The target is a RidA family protein with this sequence: MIERIDPPAPGGPPYSGVVVAGPLVFVAGQVGSDPRTGAVPSGVKAQTQVVLSNIEAKLKKAGCGLKDVVKSTVFLADIRGFEEMNEVYRAAFAPHFPARSTIEARLARPEFLVEIEVIAYRPEGPGRT

The starting binder is an antibody Fv with these heavy and light variable domains: VH: QVQLVQSGAEVKKPGSSVKVSCKASGYTLTYDAISWVRQAPGQGLEYLGIIIDVLGKINYNEKFKGRVTITADKSTSTAYMELSSLRSEDTAVYYCARTNVKPYLGGEDGNVWGQGTMVTVSS VL: DVVMTQSPLSLPVTLGQPASISCRSSQSLYDFNGNTVLYWFQQRPGQSPRRLIYEASYRDSGVPDRFSGSGSGTDFTLKISRVEAEDVGVYYCMQTLQMPGTFGQGTKLEIK

The predicted pose of the binder on its target:
Amino acid sequence: MIERIDPPAPGGPPYSGVVVAGPLVFVAGQVGSDPRTGAVPSGVKAQTQVVLSNIEAKLKKAGCGLKDVVKSTVFLADIRGFEEMNEVYRAAFAPHFPARSTIEARLARPEFLVEIEVIAYRPEGPGRT
Amino acid sequence: QVQLVQSGAEVKKPGSSVKVSCKASGYTLTYDAISWVRQAPGQGLEYLGIIIDVLGKINYNEKFKGRVTITADKSTSTAYMELSSLRSEDTAVYYCARTNVKPYLGGEDGNVWGQGTMVTVSS
Amino acid sequence: DVVMTQSPLSLPVTLGQPASISCRSSQSLYDFNGNTVLYWFQQRPGQSPRRLIYEASYRDSGVPDRFSGSGSGTDFTLKISRVEAEDVGVYYCMQTLQMPGTFGQGTKLEIK
């Protein structure tokens, strides 16, 4: 069973923000654009906070949260930002750290310093399949 | 609770400049965005610019290019907007507004507006 | 530039009746993460603006549930299911796709 949450309207970007496949929740890669201000803040730490906030908002649409994330993939524009990203990341996921890959990659725009995608395992309740 | 308190009303002559302050109380300016919006009498809202964090990514409305300067002082939790070469059409109420990034991670968002500062430009 | 166009600009409404305000953008309001960066503000007489709706349809904390936002892409609507006396004021839509944002012209809601 596949459920596409947050699909784009006609003319929107060609991806779903959240896809649920059985117990698994896939969240599209999030960049440090803050939808409440439209801003991309300066620096890896501030962008990582925005990225993780965007991920949490997407997960909430599927009835789960950061504690349910089992896999993350981190893309850094510059790997020298690893420790700054990691500080924010650690605070957000503790004590339940997902499996993680972290790589350096040129992102879609030069102002984006970090992008993160996640896979979550959605908590089960009585009668859930 | 977070409040934004702006400096008092000002009367200015054409060609001068004005600097409006916006002090955040109960919170330190770190990861918040502070925007500046004005409203001429009987008119709508218009953005002047936005400062995204205390390390200073600033986007200005191109209409005001070269006349507006937005700054922030982290040590006093105060943002500033300075508008130079004032004209009579710059007569307006000037607002600051902020959104707190931290509430994304587990709380309610914070969209807070200052009380407004009336700036009157007359000869 | 992203142009935001509101209609109507003046909206007289009888107490207890519904109200509907339209906002159209000159281009699609999806950000790089696929969020719809469209917001609604209320300005009561003599007061600072207050955000009602973020991301087209999400109510801010403390906003009564009689306010709802809808729409996507370029066409958006703010609805008030039952107008109350405290709802008098000017309503603005605003976009943040192009920074800094731009506002619609405003819709003045009055009790007739």

The site centres on a target loop running from Gln30 to Pro41. It is flanked by a helix bearing Gln49, Ser53 and Lys58, and by loops around Pro13 and Phe112. Binder residues are labelled heavy or light throughout, and numbering is sequential along each chain. All structures and binding outcomes here are predictions drawn from a modelled interface, and none is a measurement. Each mutant is made from and compared with the working design, the best variant up to that point.

## Heavy 104 and 105, light 30

Heavy Y104H + heavy L105V + light Y30D is predicted to weaken binding. In the starting design, heavy Tyr104 and Leu105 rest against target Ser53, while light Tyr30 lies on target Gly12 and Pro13 and hydrogen-bonds to the Ala9 backbone. The mutant cannot be placed reliably, so its contacts are unknown and no single substitution can be blamed.

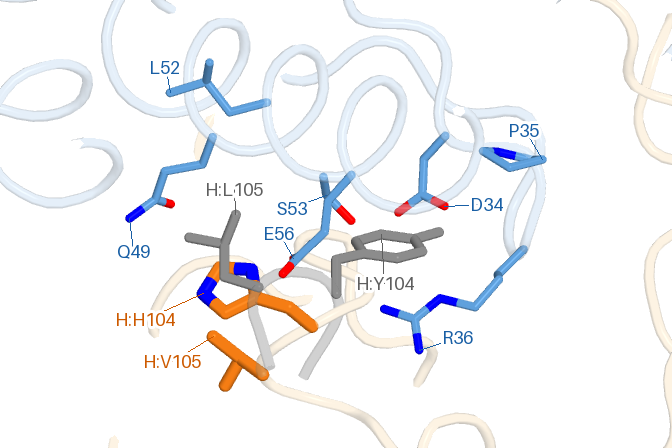
Heavy Y104H + L105V is overlaid on the earlier pose near target Gln49, Ser53 and Glu56, with old side chains gray, new ones orange and target residues blue. These views use one predicted model apiece and draw its polar contacts as dashes; some don't hold up in repeat predictions, and the text doesn't count them.

## Heavy 57

With heavy K57F, computed binding goes up sharply, and this mutant becomes the working design. The CDR-H2 lysine only grazes target Val40 and Ser42, whereas phenylalanine lies against Ala39, Val40 and Pro41. This nonpolar stretch probably suits a ring better than a charged side chain. Contacts also rearrange nearby, with heavy Leu55 and Lys102 replacing heavy Tyr31 at target Gln49.

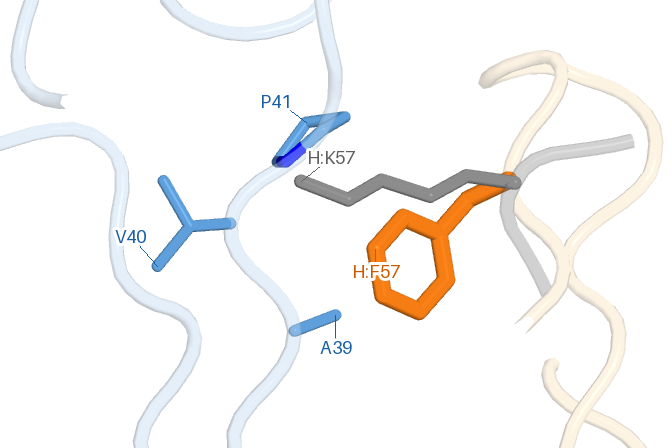
Heavy K57F appears beside target Ala39, Val40 and Pro41, with the old binder overlaid on the new pose.

## Heavy 102

Heavy K102L is predicted to strengthen binding and is carried forward. Both side chains meet target Gln49 from CDR-H3, but leucine may do so without the cost of partly burying a charge. Heavy Leu55 gains contact with target Val50, and heavy Val101 with target Asp34, although heavy Asp109 loses its salt bridge to target Arg36.

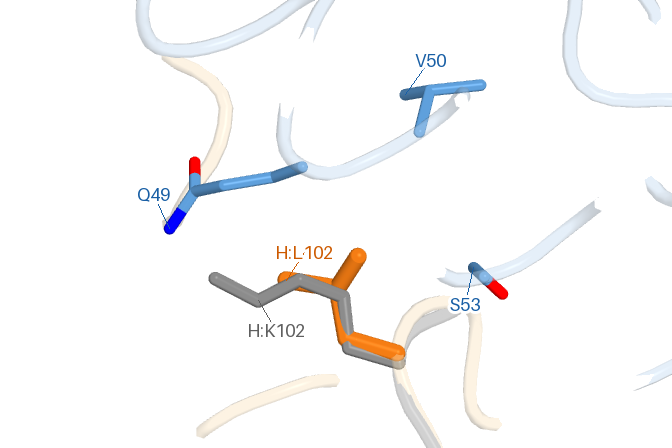
Heavy K102L is shown with target Gln49, Val50 and Ser53.

## Leucine at light 30

Light Y30L lowers computed binding and is set aside. Leucine keeps the CDR-L1 contact with target Pro13, but an aliphatic side chain may fit against proline less well than a flat ring does. Some heavy-chain contacts also lapse, including that of heavy Phe57 with target Val40.

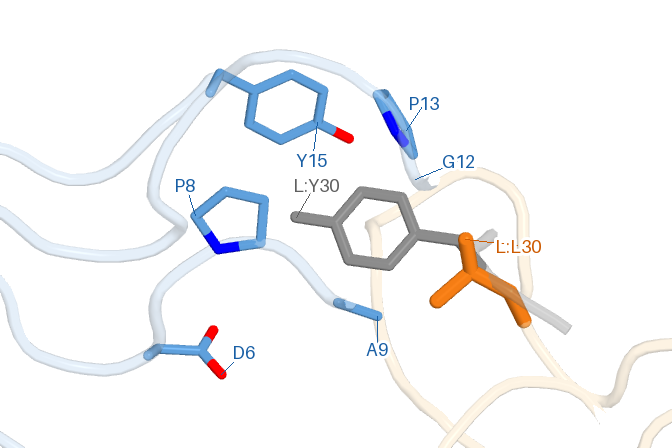
Light Y30L is drawn near target Ala9, Gly12 and Pro13.

## Histidine at light 30

Light Y30H leaves computed binding essentially unchanged, and the working design keeps tyrosine. Histidine retains target Pro13 and also reaches Ala9. Set beside the leucine result, this suggests that an aromatic ring matters more here than the tyrosine hydroxyl.

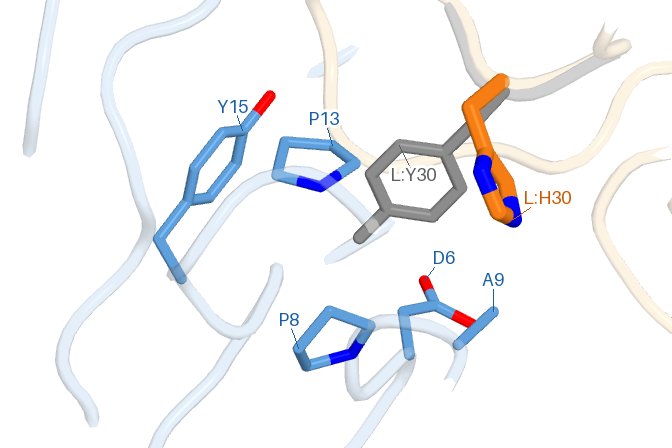
Light Y30H appears with target Ala9, Pro13 and Tyr15.

## Heavy 104

Heavy Y104T is predicted to weaken binding greatly. In the working design, this CDR-H3 tyrosine spreads across target Gln49, Leu52, Ser53, Glu56, Leu66 and Ala92, of which threonine reaches only Glu56. A large side chain seems necessary to cover this partly hydrophobic helical surface, and tyrosine stays.

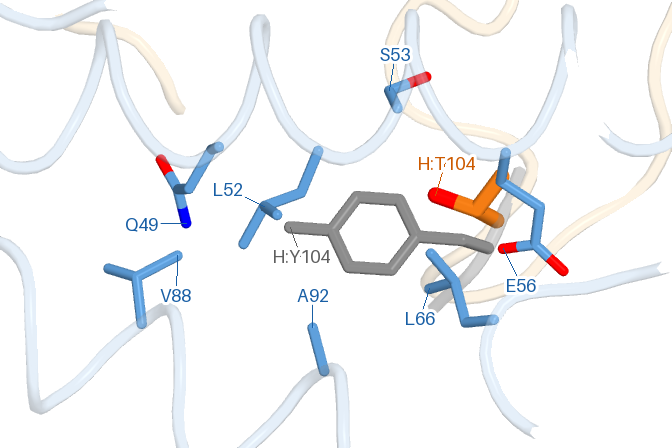
Heavy Y104T is shown among target Leu52, Ser53, Glu56, Leu66 and Ala92.

## Light 35

For light N35E, computed binding goes down steeply. The CDR-L1 asparagine touches target Pro35 and hydrogen-bonds to Lys58. Glutamate forms salt bridges with target Lys58 and Lys61, but also comes close to Asp6. Repulsion from that aspartate and the cost of stripping water from a carboxylate plausibly outweigh the bridges.

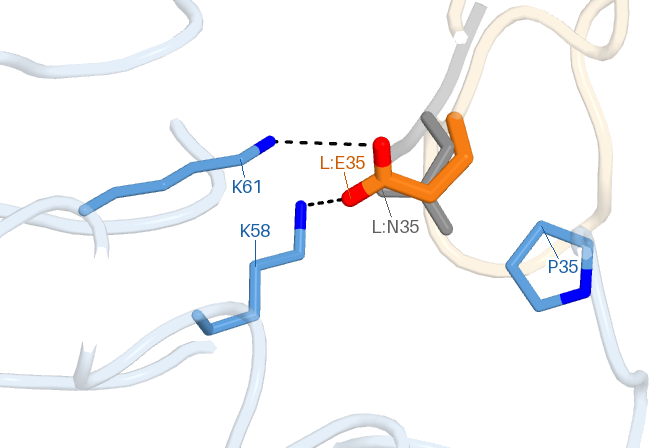
Light N35E is drawn with target Pro35, Lys58 and Lys61.

## Heavy 99 and 103, light 58

Heavy T99Q + heavy P103Y + light Y58W is predicted to weaken binding. Heavy position 99 remains marginal, while heavy Tyr103 exchanges the proline's contact with target Arg36 for Glu56. Light Trp58 lies against target Ile5 and Lys61 but lacks the tyrosine's hydrogen bond to Asp6. Any of these changes could contribute, and none is kept.

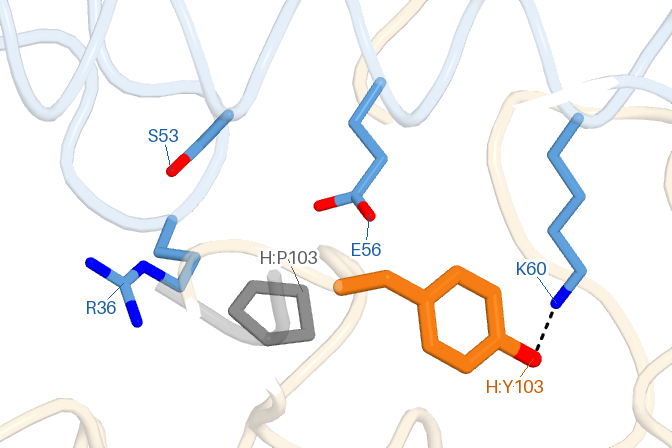
Heavy P103Y appears near target Arg36, Ser53, Glu56 and Lys60.

## Alanine at light 37

With light V37A, computed binding goes down. The CDR-L1 valine sits against target Pro35, whereas alanine makes no lasting contact with the target. The shorter side chain probably leaves a gap beside the proline ring.

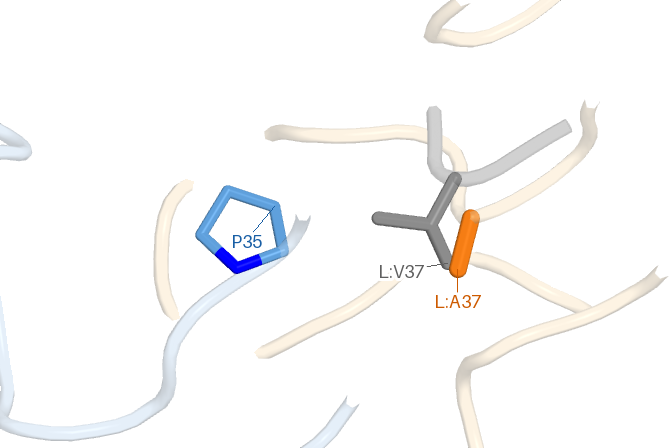
Light V37A is shown beside target Pro35.

## Light 33, 96 and 99

Light N33L + T96W + M99H is predicted to weaken binding substantially. Light Asn33 hydrogen-bonds to the backbone of target Val31 and Ser33, which a leucine side chain cannot do. In CDR-L3, light Trp96 bonds to the backbone of target Thr37 instead of Pro35, and light His99 bonds to target Gly38 but leaves Thr37 and Ala39. Loss of the asparagine network is a plausible cause, though it is not isolated.

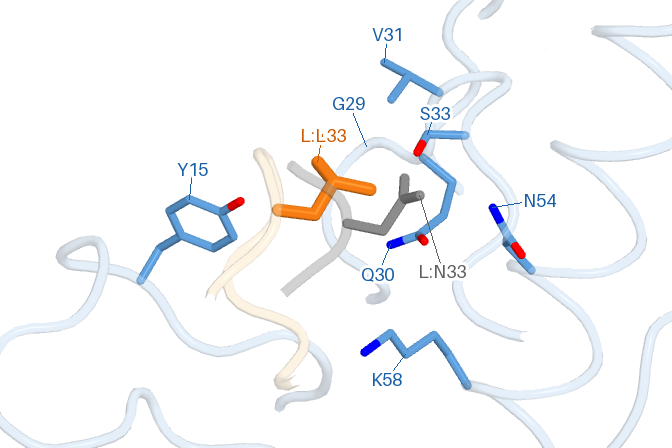
Light N33L is drawn among target Tyr15, Gln30, Val31, Ser33 and Lys58.

## Light 55, 99 and 101

Light E55L + M99L + G101Q raises computed binding, and all three substitutions enter the working design. Light Leu55 gives up a salt bridge to target Lys61 but removes a negative charge near Asp6. Light Leu99 keeps only target Gly38 of the methionine's partners, while light Gln101 adds a hydrogen bond to the target Thr37 backbone where glycine has no stable contact. Reduced repulsion and the new bond may both help, but their shares cannot be separated.

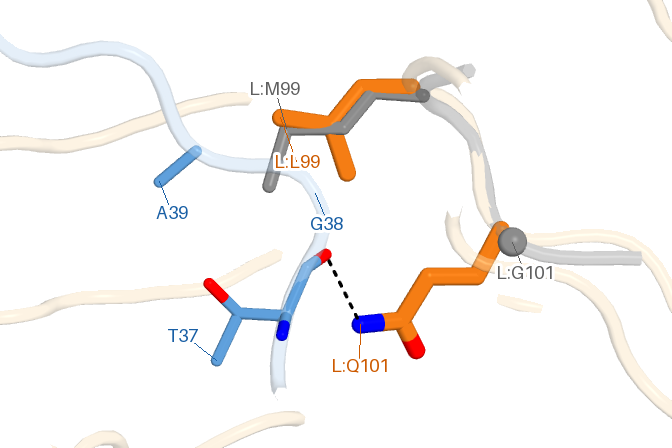
Light M99L + G101Q appears with target Thr37, Gly38 and Ala39.

## Heavy 55 and 105, light 39

Heavy L55S + heavy L105T + light Y39L brings a large fall in computed binding. Heavy Leu55 nestles among target Pro41, Ala46, Gln49 and Val50, and light Tyr39 hydrogen-bonds to the target Pro35 backbone. Neither replacement stays in contact, while heavy position 105 is peripheral before and after. The pose also shifts, perhaps because these supports are lost together, and heavy Phe57 parts from target Val40 and Pro41.

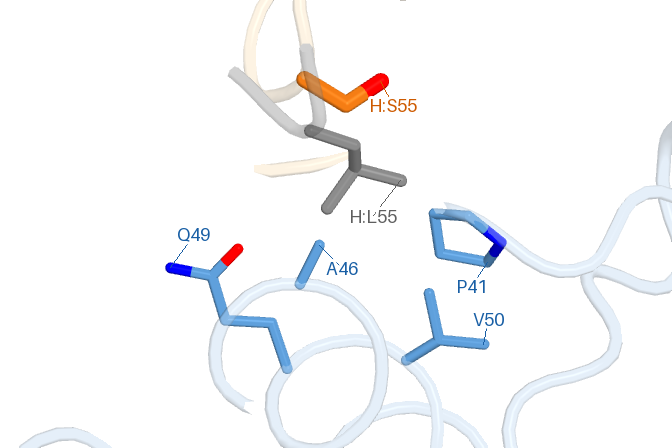
Heavy L55S is shown with target Pro41, Ala46, Gln49 and Val50.

## Histidine at heavy 101

Heavy V101H is predicted to weaken binding. Histidine preserves the CDR-H3 valine's contact with target Asp34 and its backbone hydrogen bond to Ser53, and it adds a hydrogen bond to Asp34 and contact with Val50. These local gains do not explain the result, although light Tyr30 and Tyr58 lose some packing elsewhere.

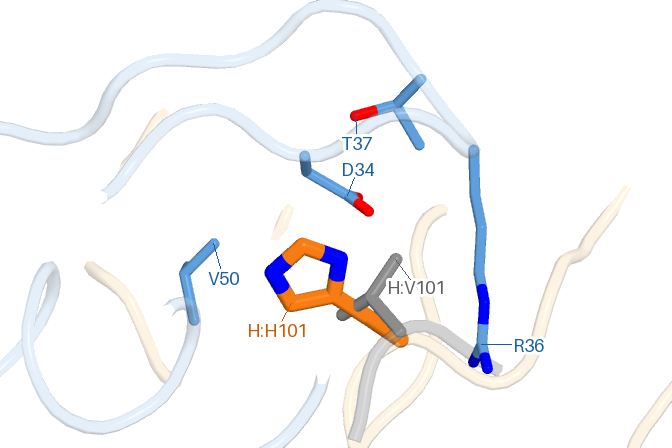
Heavy V101H is drawn near target Asp34, Arg36, Thr37 and Val50.

## Leucine at heavy 101

With heavy V101L, computed binding also goes down. Leucine keeps the valine's contacts and adds a backbone hydrogen bond to target Arg36, but neighbouring heavy Pro103 no longer rests on that arginine. Since both larger residues fare worse, the space here may suit the compact, branched valine.

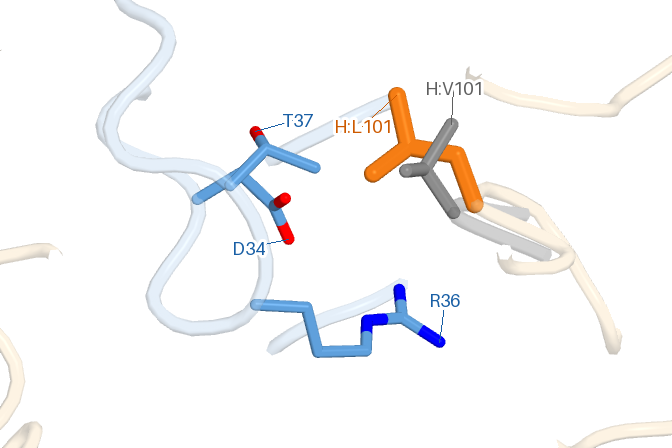
Heavy V101L appears beside target Asp34, Arg36 and Thr37.

## Isoleucine at light 37

Light V37I is predicted to weaken binding severely. Isoleucine still meets target Pro35, and the few changes elsewhere, such as light Tyr58 no longer lying against target Asp6, do not account for so large an effect. With alanine also disfavoured, the position appears to need a close match in size.

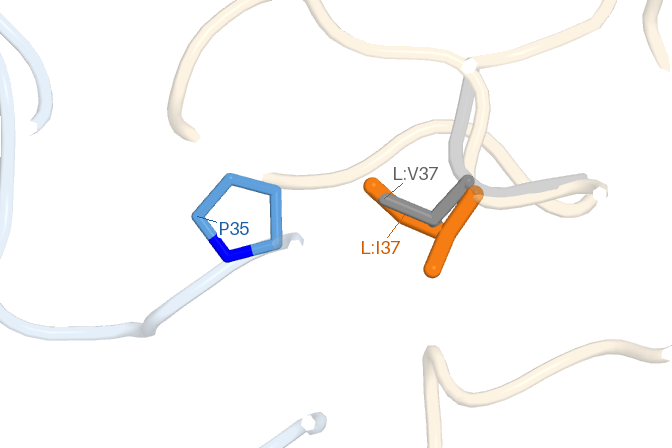
Light V37I is shown next to target Pro35.

## Light 30, 58 and 96

Light Y30I + Y58H + T96N lowers computed binding and is not adopted. Light Ile30 keeps target Pro13 and trades Gly12 for Ala9, while light His58 loses the tyrosine's hold on target Asp6 and Lys61. Light Asn96 adds a hydrogen bond to the target Arg36 backbone, but light Asn33 loses part of its network. The losses seem to dominate, though no substitution can be singled out.

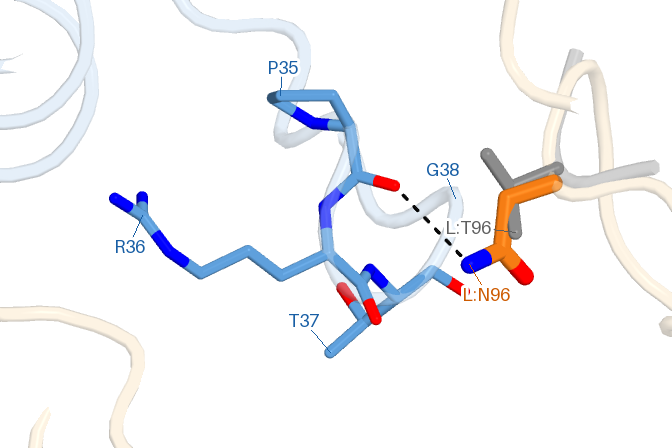
Light T96N is drawn with target Pro35, Arg36, Thr37 and Gly38.

## What the target favours

The best design of the series carries heavy K57F + K102L and light E55L + M99L + G101Q: VH: QVQLVQSGAEVKKPGSSVKVSCKASGYTLTYDAISWVRQAPGQGLEYLGIIIDVLGFINYNEKFKGRVTITADKSTSTAYMELSSLRSEDTAVYYCARTNVLPYLGGEDGNVWGQGTMVTVSS VL: DVVMTQSPLSLPVTLGQPASISCRSSQSLYDFNGNTVLYWFQQRPGQSPRRLIYLASYRDSGVPDRFSGSGSGTDFTLKISRVEAEDVGVYYCMQTLQLPQTFGQGTKLEIK

Its interface is modelled with confidence, and it is predicted to bind far more strongly than the starting design.

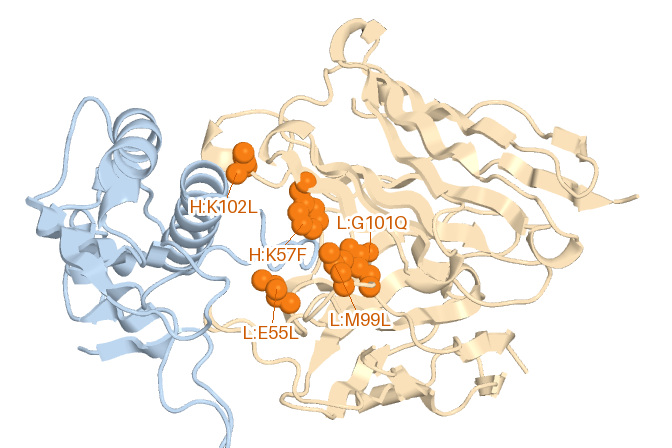
The whole final complex is shown with the target pale blue, the binder pale orange and the side chains that differ from the start as orange spheres.

On the heavy chain, the predictions favour nonpolar and aromatic coverage. The clearest cases are heavy Phe57 on target Ala39 to Pro41 and heavy Tyr104 across the helical surface. Leucine is preferred to lysine at heavy 102, beside target Gln49. Heavy Leu55 lies between the target loop and helix, although its value is tested only in combination.

On the light chain, they favour a ring at position 30 against target Pro13, and neutral asparagine at position 35 beside target Lys58. The best design also uses light Asn33, Tyr39, Thr96 and Gln101 to hydrogen-bond with the backbone of the central target loop, and light Tyr58 to engage target Asp6. Evidence for these uncharged polar contacts comes from combined substitutions.

The predictions disfavour negative charge near target Asp6, a small side chain at heavy 104, and every tested replacement of valine at heavy 101 or light 37. An added hydrogen bond or salt bridge does not by itself raise computed binding at this site, where a side chain apparently must also match the available space and the surrounding charges.